# Fitting a minibinder to an acidic surface

How does a small helical protein grip a surface that mixes clustered negative charge with scattered hydrophobic patches? This site on a DUF4145 domain-containing protein from Streptomyces poses that problem to a 65-residue minibinder. All structures and shifts in binding here are computed, with no measurement to confirm them.

Target: MSDTSRVRTTFPLVCPHCEKPTLATVTSEARGGGVNEPLYLLELAECGNCFDPFLLIEENYGDEWDGDPLVIWPKQQRPLSLNVPEALRREHEEARQCFSSKTYTATAVMVRRTLEGVCLDQGMASSGGRPTPLFKMLEQMKDEGKIDGQLFEWAQELRVLGNQGAHFTGTSVSREDAADGLALAEALLDYLYVFSAQFTAFKARRAKAKEDGQDSSSD

Starting binder: SEKARILKQQRARVEHYRDKYGVETSELDELLDRIERSETDEESERILREFLRLIRIVKAEVYSR

Computed backbone of the complex, before any changes:
Amino acid sequence: MSDTSRVRTTFPLVCPHCEKPTLATVTSEARGGGVNEPLYLLELAECGNCFDPFLLIEENYGDEWDGDPLVIWPKQQRPLSLNVPEALRREHEEARQCFSSKTYTATAVMVRRTLEGVCLDQGMASSGGRPTPLFKMLEQMKDEGKIDGQLFEWAQELRVLGNQGAHFTGTSVSREDAADGLALAEALLDYLYVFSAQFTAFKARRAKAKEDGQDSSSD
Amino acid sequence: SEKARILKQQRARVEHYRDKYGVETSELDELLDRIERSETDEESERILREFLRLIRIVKAEVYSR
């Protein structure tokens, strides 16, 4: 079947440039994919408010386009992977929202809460029902080999930054410190939840390839 | 059926993201299993909305690389 109709002419979104709700206009489209790939639809659109262009993608895994165009240019902030537990994703998203709202002290506090959540998820809670201080939980993480010395130092700096934000001292958290705090927290989340899972998947593929090659060579 | 068609397409999507990009899909797989087990359209639609919310996160992750 020939598909010569444009999939859509307008759609609502928050503009990636001016950050206002808009009704974007699709000005052109291109199709691709197939063979070992889903079909994809690229849509060039422009904002109804600021008129700047952006690029969207839809995918097709069967009979129809997914109906959920996603901005792929300009580059969007990467969402946290689903490898990261949901509770931690929620905590860190709040930290990102604080930063985008220019509340940098709150950002630092939320980064510390994310660190605490990581330690608890990794099993560092105290026996006997009393809360274990975050610095002790981080030491335990290092002692158990869950983080190395460099990551331990990063986590302790994030803890200190969050403590600075949690108490009224007359000193504010700078934008630069809040940004660095977010970046380091995201690196820690990637290390603990994403890279370890990728490594496990890599090892499983290598073990399978070795098993399959061994079967073939043993003819 | 419409439910079977949706499940087939979304499982293919989840498999593609997992295989090509190495993303974690356990939550997505569980939601699809729950849709398959659901007994009413209302239950299926509710679970599907959560699935679509999560799959958009994965889509955004893979295209942000």

Changes are always made in the binder. Each mutant is built on, and compared with, the best design so far, called the reference.

## 1. Y17 and L54

Problem: In helix 1, Y17 hydrogen-bonds to target E59. In helix 3, L54 rests on target L82. What do Y17->F and L54->A do?

Solution: The mutant is a much poorer predicted binder. A54 still reaches target L82, but F17 only grazes target E59 and Y61, and binder R13 loses its salt bridge to E59. Removing the hydroxyl may unsettle this polar cluster.

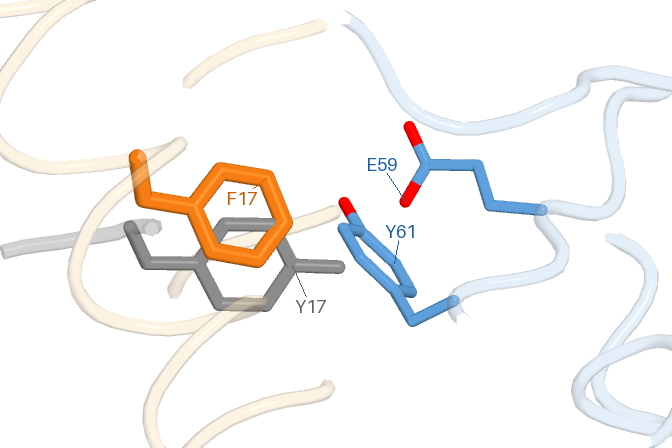
Y17->F near target E59 and Y61, with the old side chain gray, the new one orange and target residues blue. The close-ups each come from a single predicted structure, whose polar contacts are dashed; some don't hold up in repeat predictions, and the text doesn't count them.

## 2. H16, K20, E45 and L54

Problem: H16 lies against target E37, P38 and Y61, and K20 pairs with target E37. E45 has no steady partner, while L54 meets target L82. How do H16->E, K20->F, E45->L and L54->I fare?

Solution: Binding is far less likely, by the model, which finds no reliable pose. An acid beside target E37 could be repelled, though four changes share the blame.

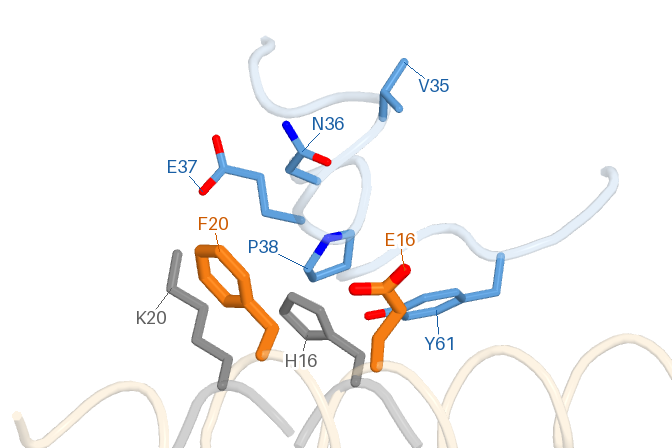
H16->E and K20->F near target E37, P38 and Y61.

## 3. A12 and Y63

Problem: A12 brushes target Y61. Y63, in helix 3, covers target I57, E59, L70 and I72 and hydrogen-bonds to E59. What follows from A12->S and Y63->T?

Solution: The pair is expected to reduce affinity. S12 has no steady contact, and T63 keeps only target I57. Threonine is probably too short to span the patch.

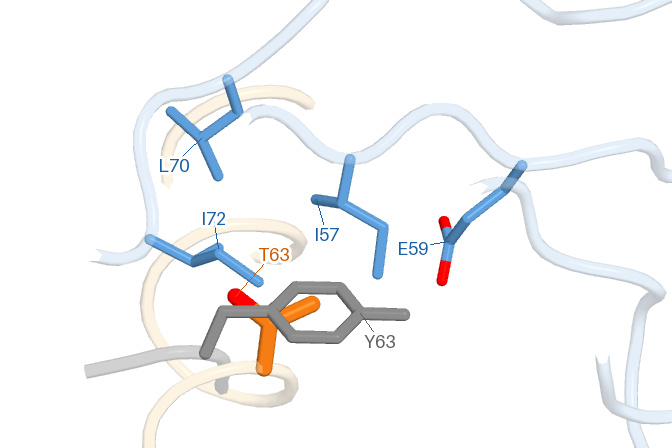
Y63->T with target I57, E59, L70 and I72.

## 4. Q9, E27, L28 and A60

Problem: Q9 touches target G62, and A60 sits against target L70 and P79. In helix 2, E27 pairs with target R89 near E86, and L28 meets target L82. What about Q9->E, E27->F, L28->F and A60->P?

Solution: The predicted effect is strongly negative, and the binder's placement becomes uncertain. Proline may distort helix 3, and E9 brings an acid to an acidic loop, but neither is tested alone.

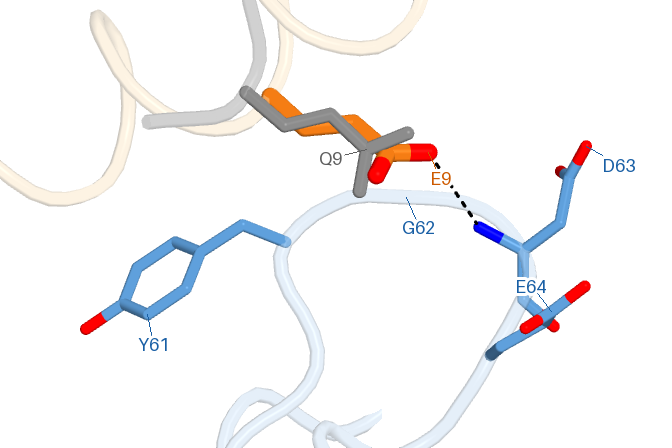
Q9->E beside target Y61, G62, D63 and E64.

## 5. K20 and S64

Problem: K20 forms a salt bridge with target E37, and S64, at the end of helix 3, touches target R78. Do K20->E and S64->N shift the balance?

Solution: Predicted binding is essentially unchanged. E20 has no steady partner, while N64 keeps target R78 and hydrogen-bonds to the backbone of target Q76. Either the bridge matters little or the new bond offsets its loss.

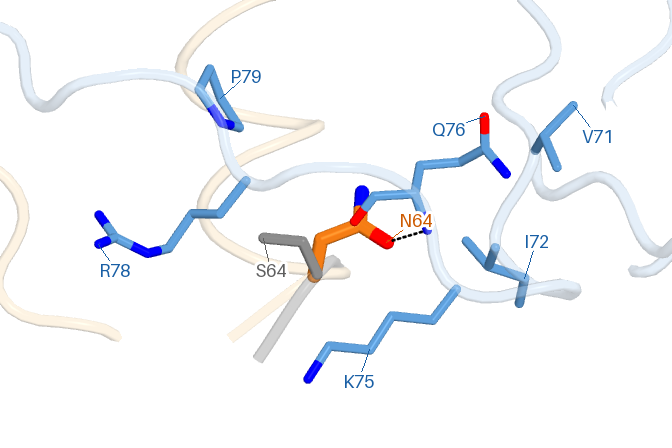
S64->N near target Q76 and R78.

## 6. R53 and K59

Problem: R53 skims target E86. K59, in helix 3, hydrogen-bonds to the backbone of target I57 and D68, lies against I57 and L70, and pairs with D66. What do R53->N and K59->W bring?

Solution: This mutant is less likely to bind, by the model. N53 makes no steady contact. W59 spreads across target I57, E58, E59, D66 and L70 and hydrogen-bonds to E59, but loses the salt bridge and backbone bonds. Added surface seems a poor substitute for lysine's well-placed amine.

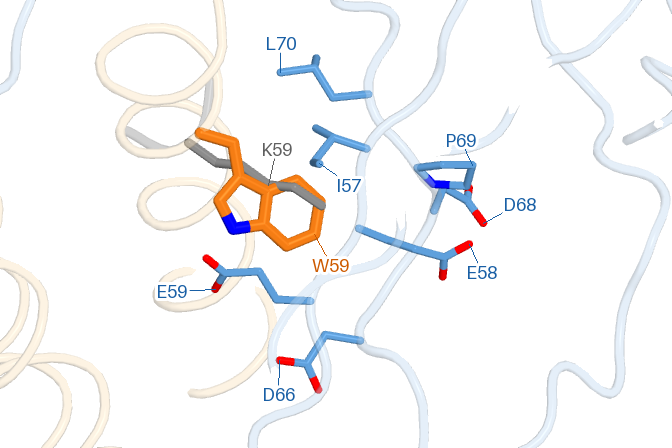
K59->W among target I57, E59, D66, D68 and L70.

## 7. Q9, H16, L54 and I57

Problem: Binder Q9 touches target G62, and H16 meets target E37, P38 and Y61. Binder L54 and I57 rest on target L82 and P79, respectively. How do Q9->F, H16->Y, L54->A and I57->E combine?

Solution: The predicted effect is about neutral. F9 reaches target N60, Y61, G62 and D66, and Y16 keeps histidine's partners, while A54 and E57 hardly reach the target. Gains in helix 1 may cancel losses in helix 3.

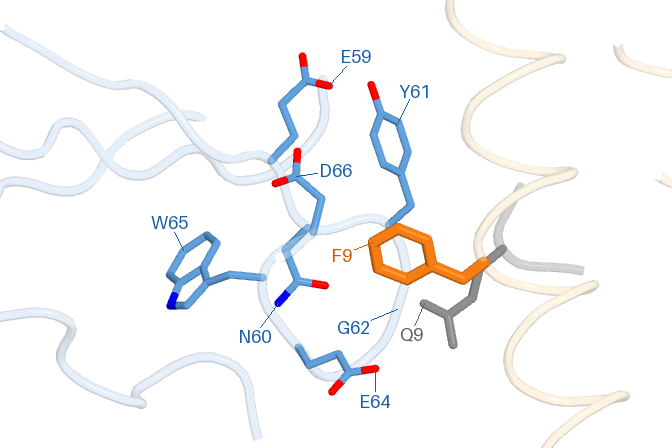
Q9->F beside target N60, Y61, G62 and D66.

## 8. E24, K59, A60 and Y63

Problem: Loop residue E24 touches target L82 and N83, with a backbone hydrogen bond to N83. K59, A60 and Y63 gather around target L70, with K59 and Y63 also bonding to target acids. What happens with E24->P, K59->L, A60->S and Y63->F?

Solution: Affinity is expected to fall sharply, and no dependable pose emerges. Losing both the lysine amine and the tyrosine hydroxyl is one plausible cause.

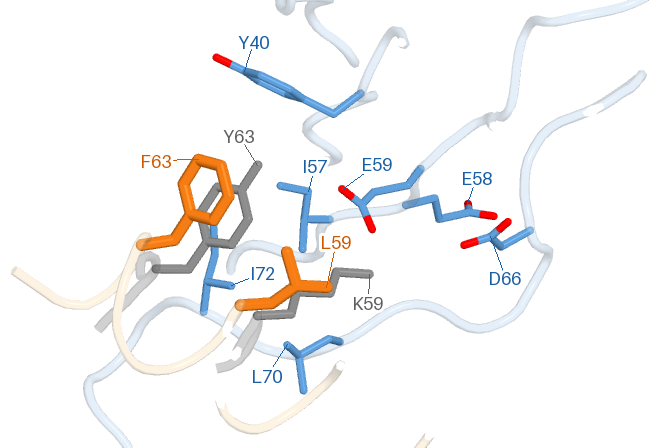
K59->L and Y63->F near target I57, E59, D66, L70 and I72.

## 9. R13 and L54

Problem: R13, in helix 1, bridges target E59 and D66 and leans on Y61. L54 contacts target L82. Do the rings of R13->F and L54->W suit these spots?

Solution: The model rates binding much less likely and cannot settle on a pose. Phenylalanine cannot pair with acids, and tryptophan may crowd target L82.

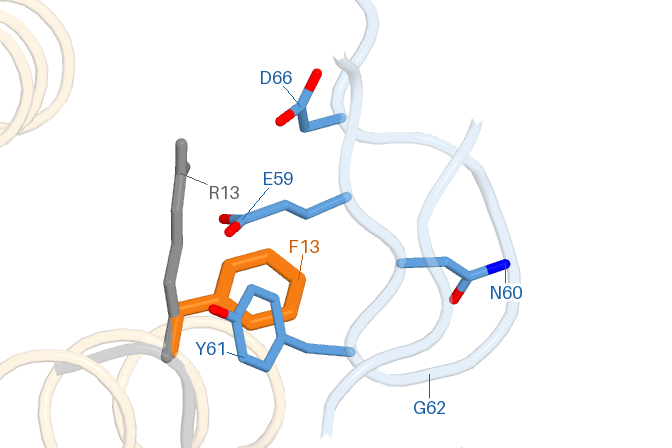
R13->F near target E59, Y61 and D66, with the mutant laid onto the reference pose.

## 10. I57 and S64

Problem: Binder I57 lies on target P79, and S64 on target R78. What comes of I57->F and S64->G?

Solution: The mutant is a better predicted binder and becomes the reference. F57 stays on target P79, while G64 just brushes target K75 and R78. Binder K59 gains a salt bridge to target D68 as R56 loses one, and binder G22 gains a backbone bond to target N83. Aromatic rings often stack well on proline, though glycine could also help by relaxing the helix end.

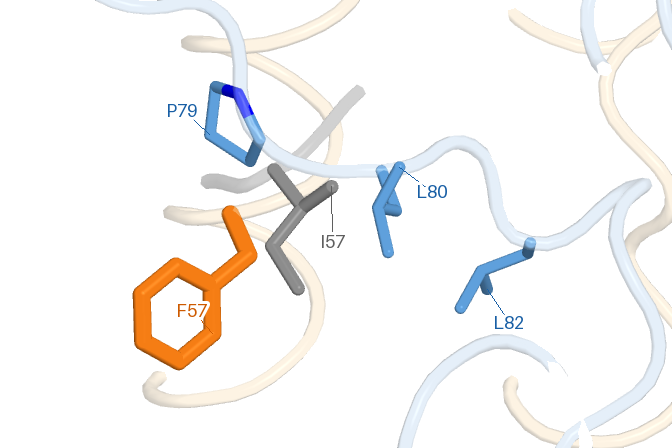
I57->F near target P79, L80 and L82.

## 11. A12 and R65

Problem: A12 grazes target Y61. The terminal R65 lies against target R78 despite their like charges. What is the effect of A12->T and R65->K?

Solution: The predicted effect is negative. T12 still grazes target Y61, K65 leaves target R78 and only skims K75, and binder E61 loses its salt bridge to R78. Arginine's flat tip may help hold that group together.

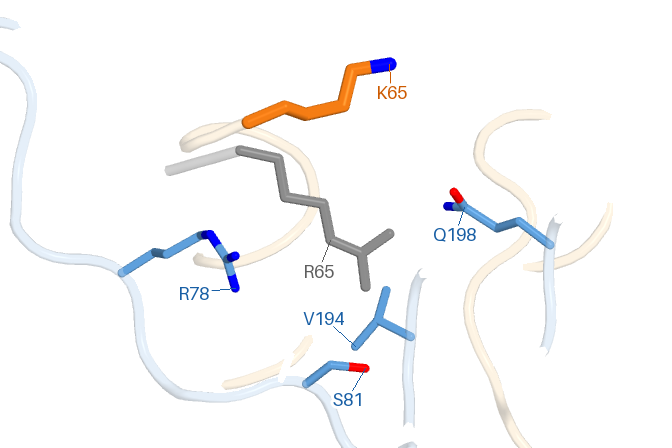
R65->K near target R78 and S81.

## 12. Q9, R56, A60 and Y63

Problem: Q9 touches target G62 and hydrogen-bonds to D63, while R56 rests on target D68. A60 and Y63 cover the patch around target L70. How do Q9->F, R56->L, A60->G and Y63->R perform?

Solution: They give a far poorer predicted binder with no trustworthy pose. F9 appeared in the neutral mutant 7, so suspicion falls on helix 3, where glycine favors fraying and arginine replaces a well-seated ring.

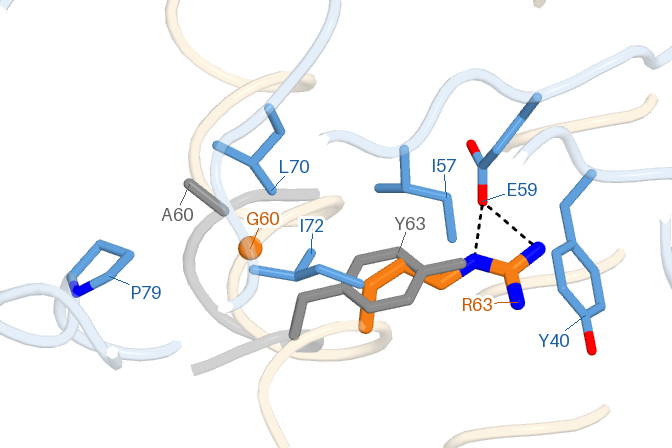
Y63->R and A60->G near target I57, E59, L70, I72 and P79.

## 13. Q9, H16, Y21 and G22

Problem: Q9 contacts target G62 and D63, and H16 contacts target P38 and Y61. Y21 brushes target Q198, and the backbone of loop residue G22 bonds to target N83. What do Q9->Y, H16->W, Y21->F and G22->Q do?

Solution: These changes are expected to enhance affinity, and all are carried into the new reference. Y9 lies on target Y61, G62 and E64 and hydrogen-bonds to the backbone of E64 and D66. W16 covers target E37, P38 and Y61, while F21 has no steady contact. Q22 keeps the backbone bond and reaches target A197, Q198 and A201. Broader coverage probably helps, though no single change can be credited.

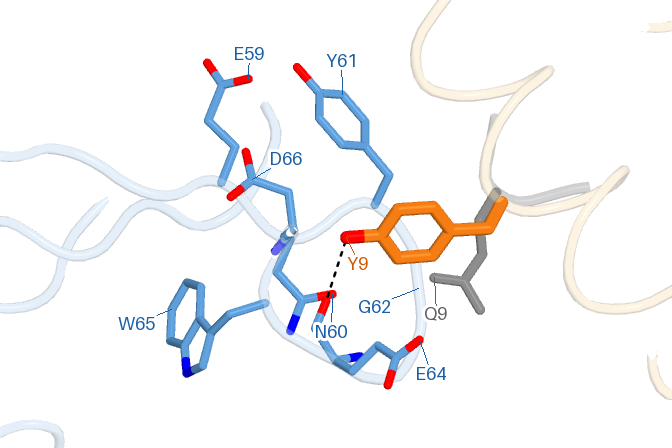
Q9->Y beside target Y61, G62, E64 and D66.

## 14. V23, K59, E61 and G64

Problem: V23 skims target L82 and N83, and K59 pairs with target D66 and D68. E61 touches target P79 and S81 and pairs with R78, while G64's backbone bonds to target K75. What follows from V23->K, K59->R, E61->D and G64->S?

Solution: The predicted effect is large and negative. R59 keeps its salt bridges and adds target E59, but K23 has no steady partner, D61 retains only target P79, and S64 trades target K75 for R78. Binder Q22 also loses target N83, A197 and A201. These losses apparently outweigh the extra bridge.

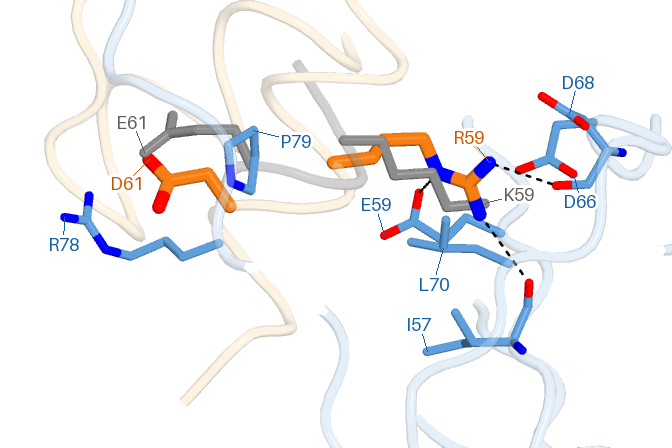
K59->R and E61->D with target E59, D66, D68, R78 and P79.

## 15. R56 and R65

Problem: R56 pairs with target D68, and R65 lies against target R78. How do R56->F and R65->Y compare?

Solution: The mutant is much less likely to bind, by the model. F56 touches target D68 and L70, and Y65 reaches target I72, K75, Q76 and R78. However, both R56 and K59 lose their bridges to target D68. Leaving that acid unpaired may cost more than the rings gain.

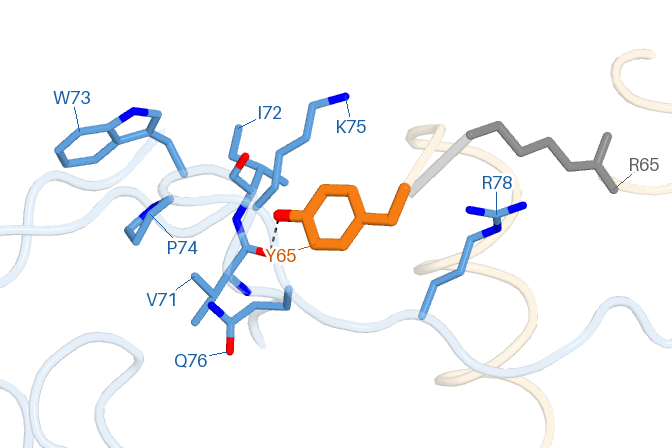
R65->Y near target I72, K75, Q76 and R78.

## 16. Y9, E24, D29 and A60

Problem: Y9 lies along the target loop at Y61 to D66, and E24 holds target N83. D29 has no steady contact, and A60 sits against target L70 and P79. What about Y9->L, E24->D, D29->E and A60->E?

Solution: A steep drop in affinity is predicted, with the pose left uncertain. Leucine lacks tyrosine's hydrogen-bonding hydroxyl, and E60 may push charge into a hydrophobic spot.

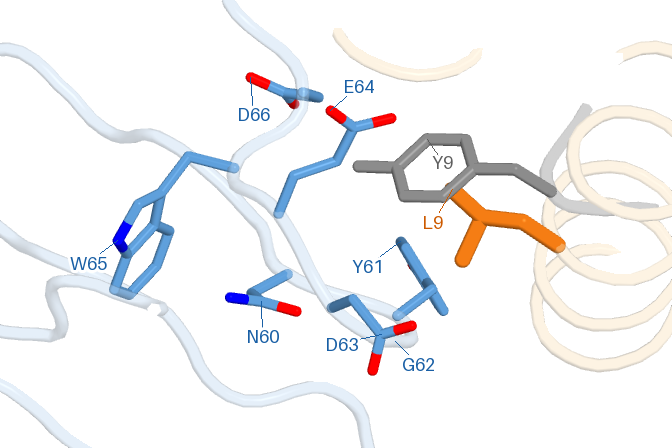
Y9->L beside target Y61, G62, E64 and D66.

## What this target wants

The best design is mutant 13, a better predicted binder than the start, with a confidently modelled interface. It carries Q9->Y, H16->W, Y21->F, G22->Q, I57->F and S64->G.

Final binder: SEKARILKYQRARVEWYRDKFQVETSELDELLDRIERSETDEESERILREFLRLIRFVKAEVYGR

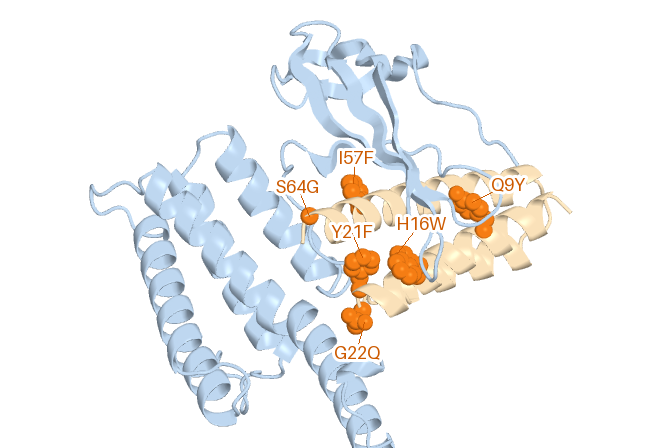
The final complex, with the target pale blue, the binder pale orange and side chains that differ from the start as orange spheres.

The predictions favor aromatic rings on the target's loops: binder Y9 and W16 around target Y61, and F57 on target P79. They also favor tyrosines at 17 and 63, whose hydroxyls bond to target E59, and positive charge from R13, R56 and K59 facing target D66 and D68. Binder L28, L54 and V58 supply hydrophobic cover for target L82, Q22 reaches the target helix at A197, and E61 and R65 meet target R78.

The predictions discourage trading those positive charges for rings, shortening Y63, or replacing the small A60, whose substitutions all appear in mutants without a reliable pose. Since every mutant combines changes, these preferences are inferences, and extra contacts alone do not make a better predicted binder.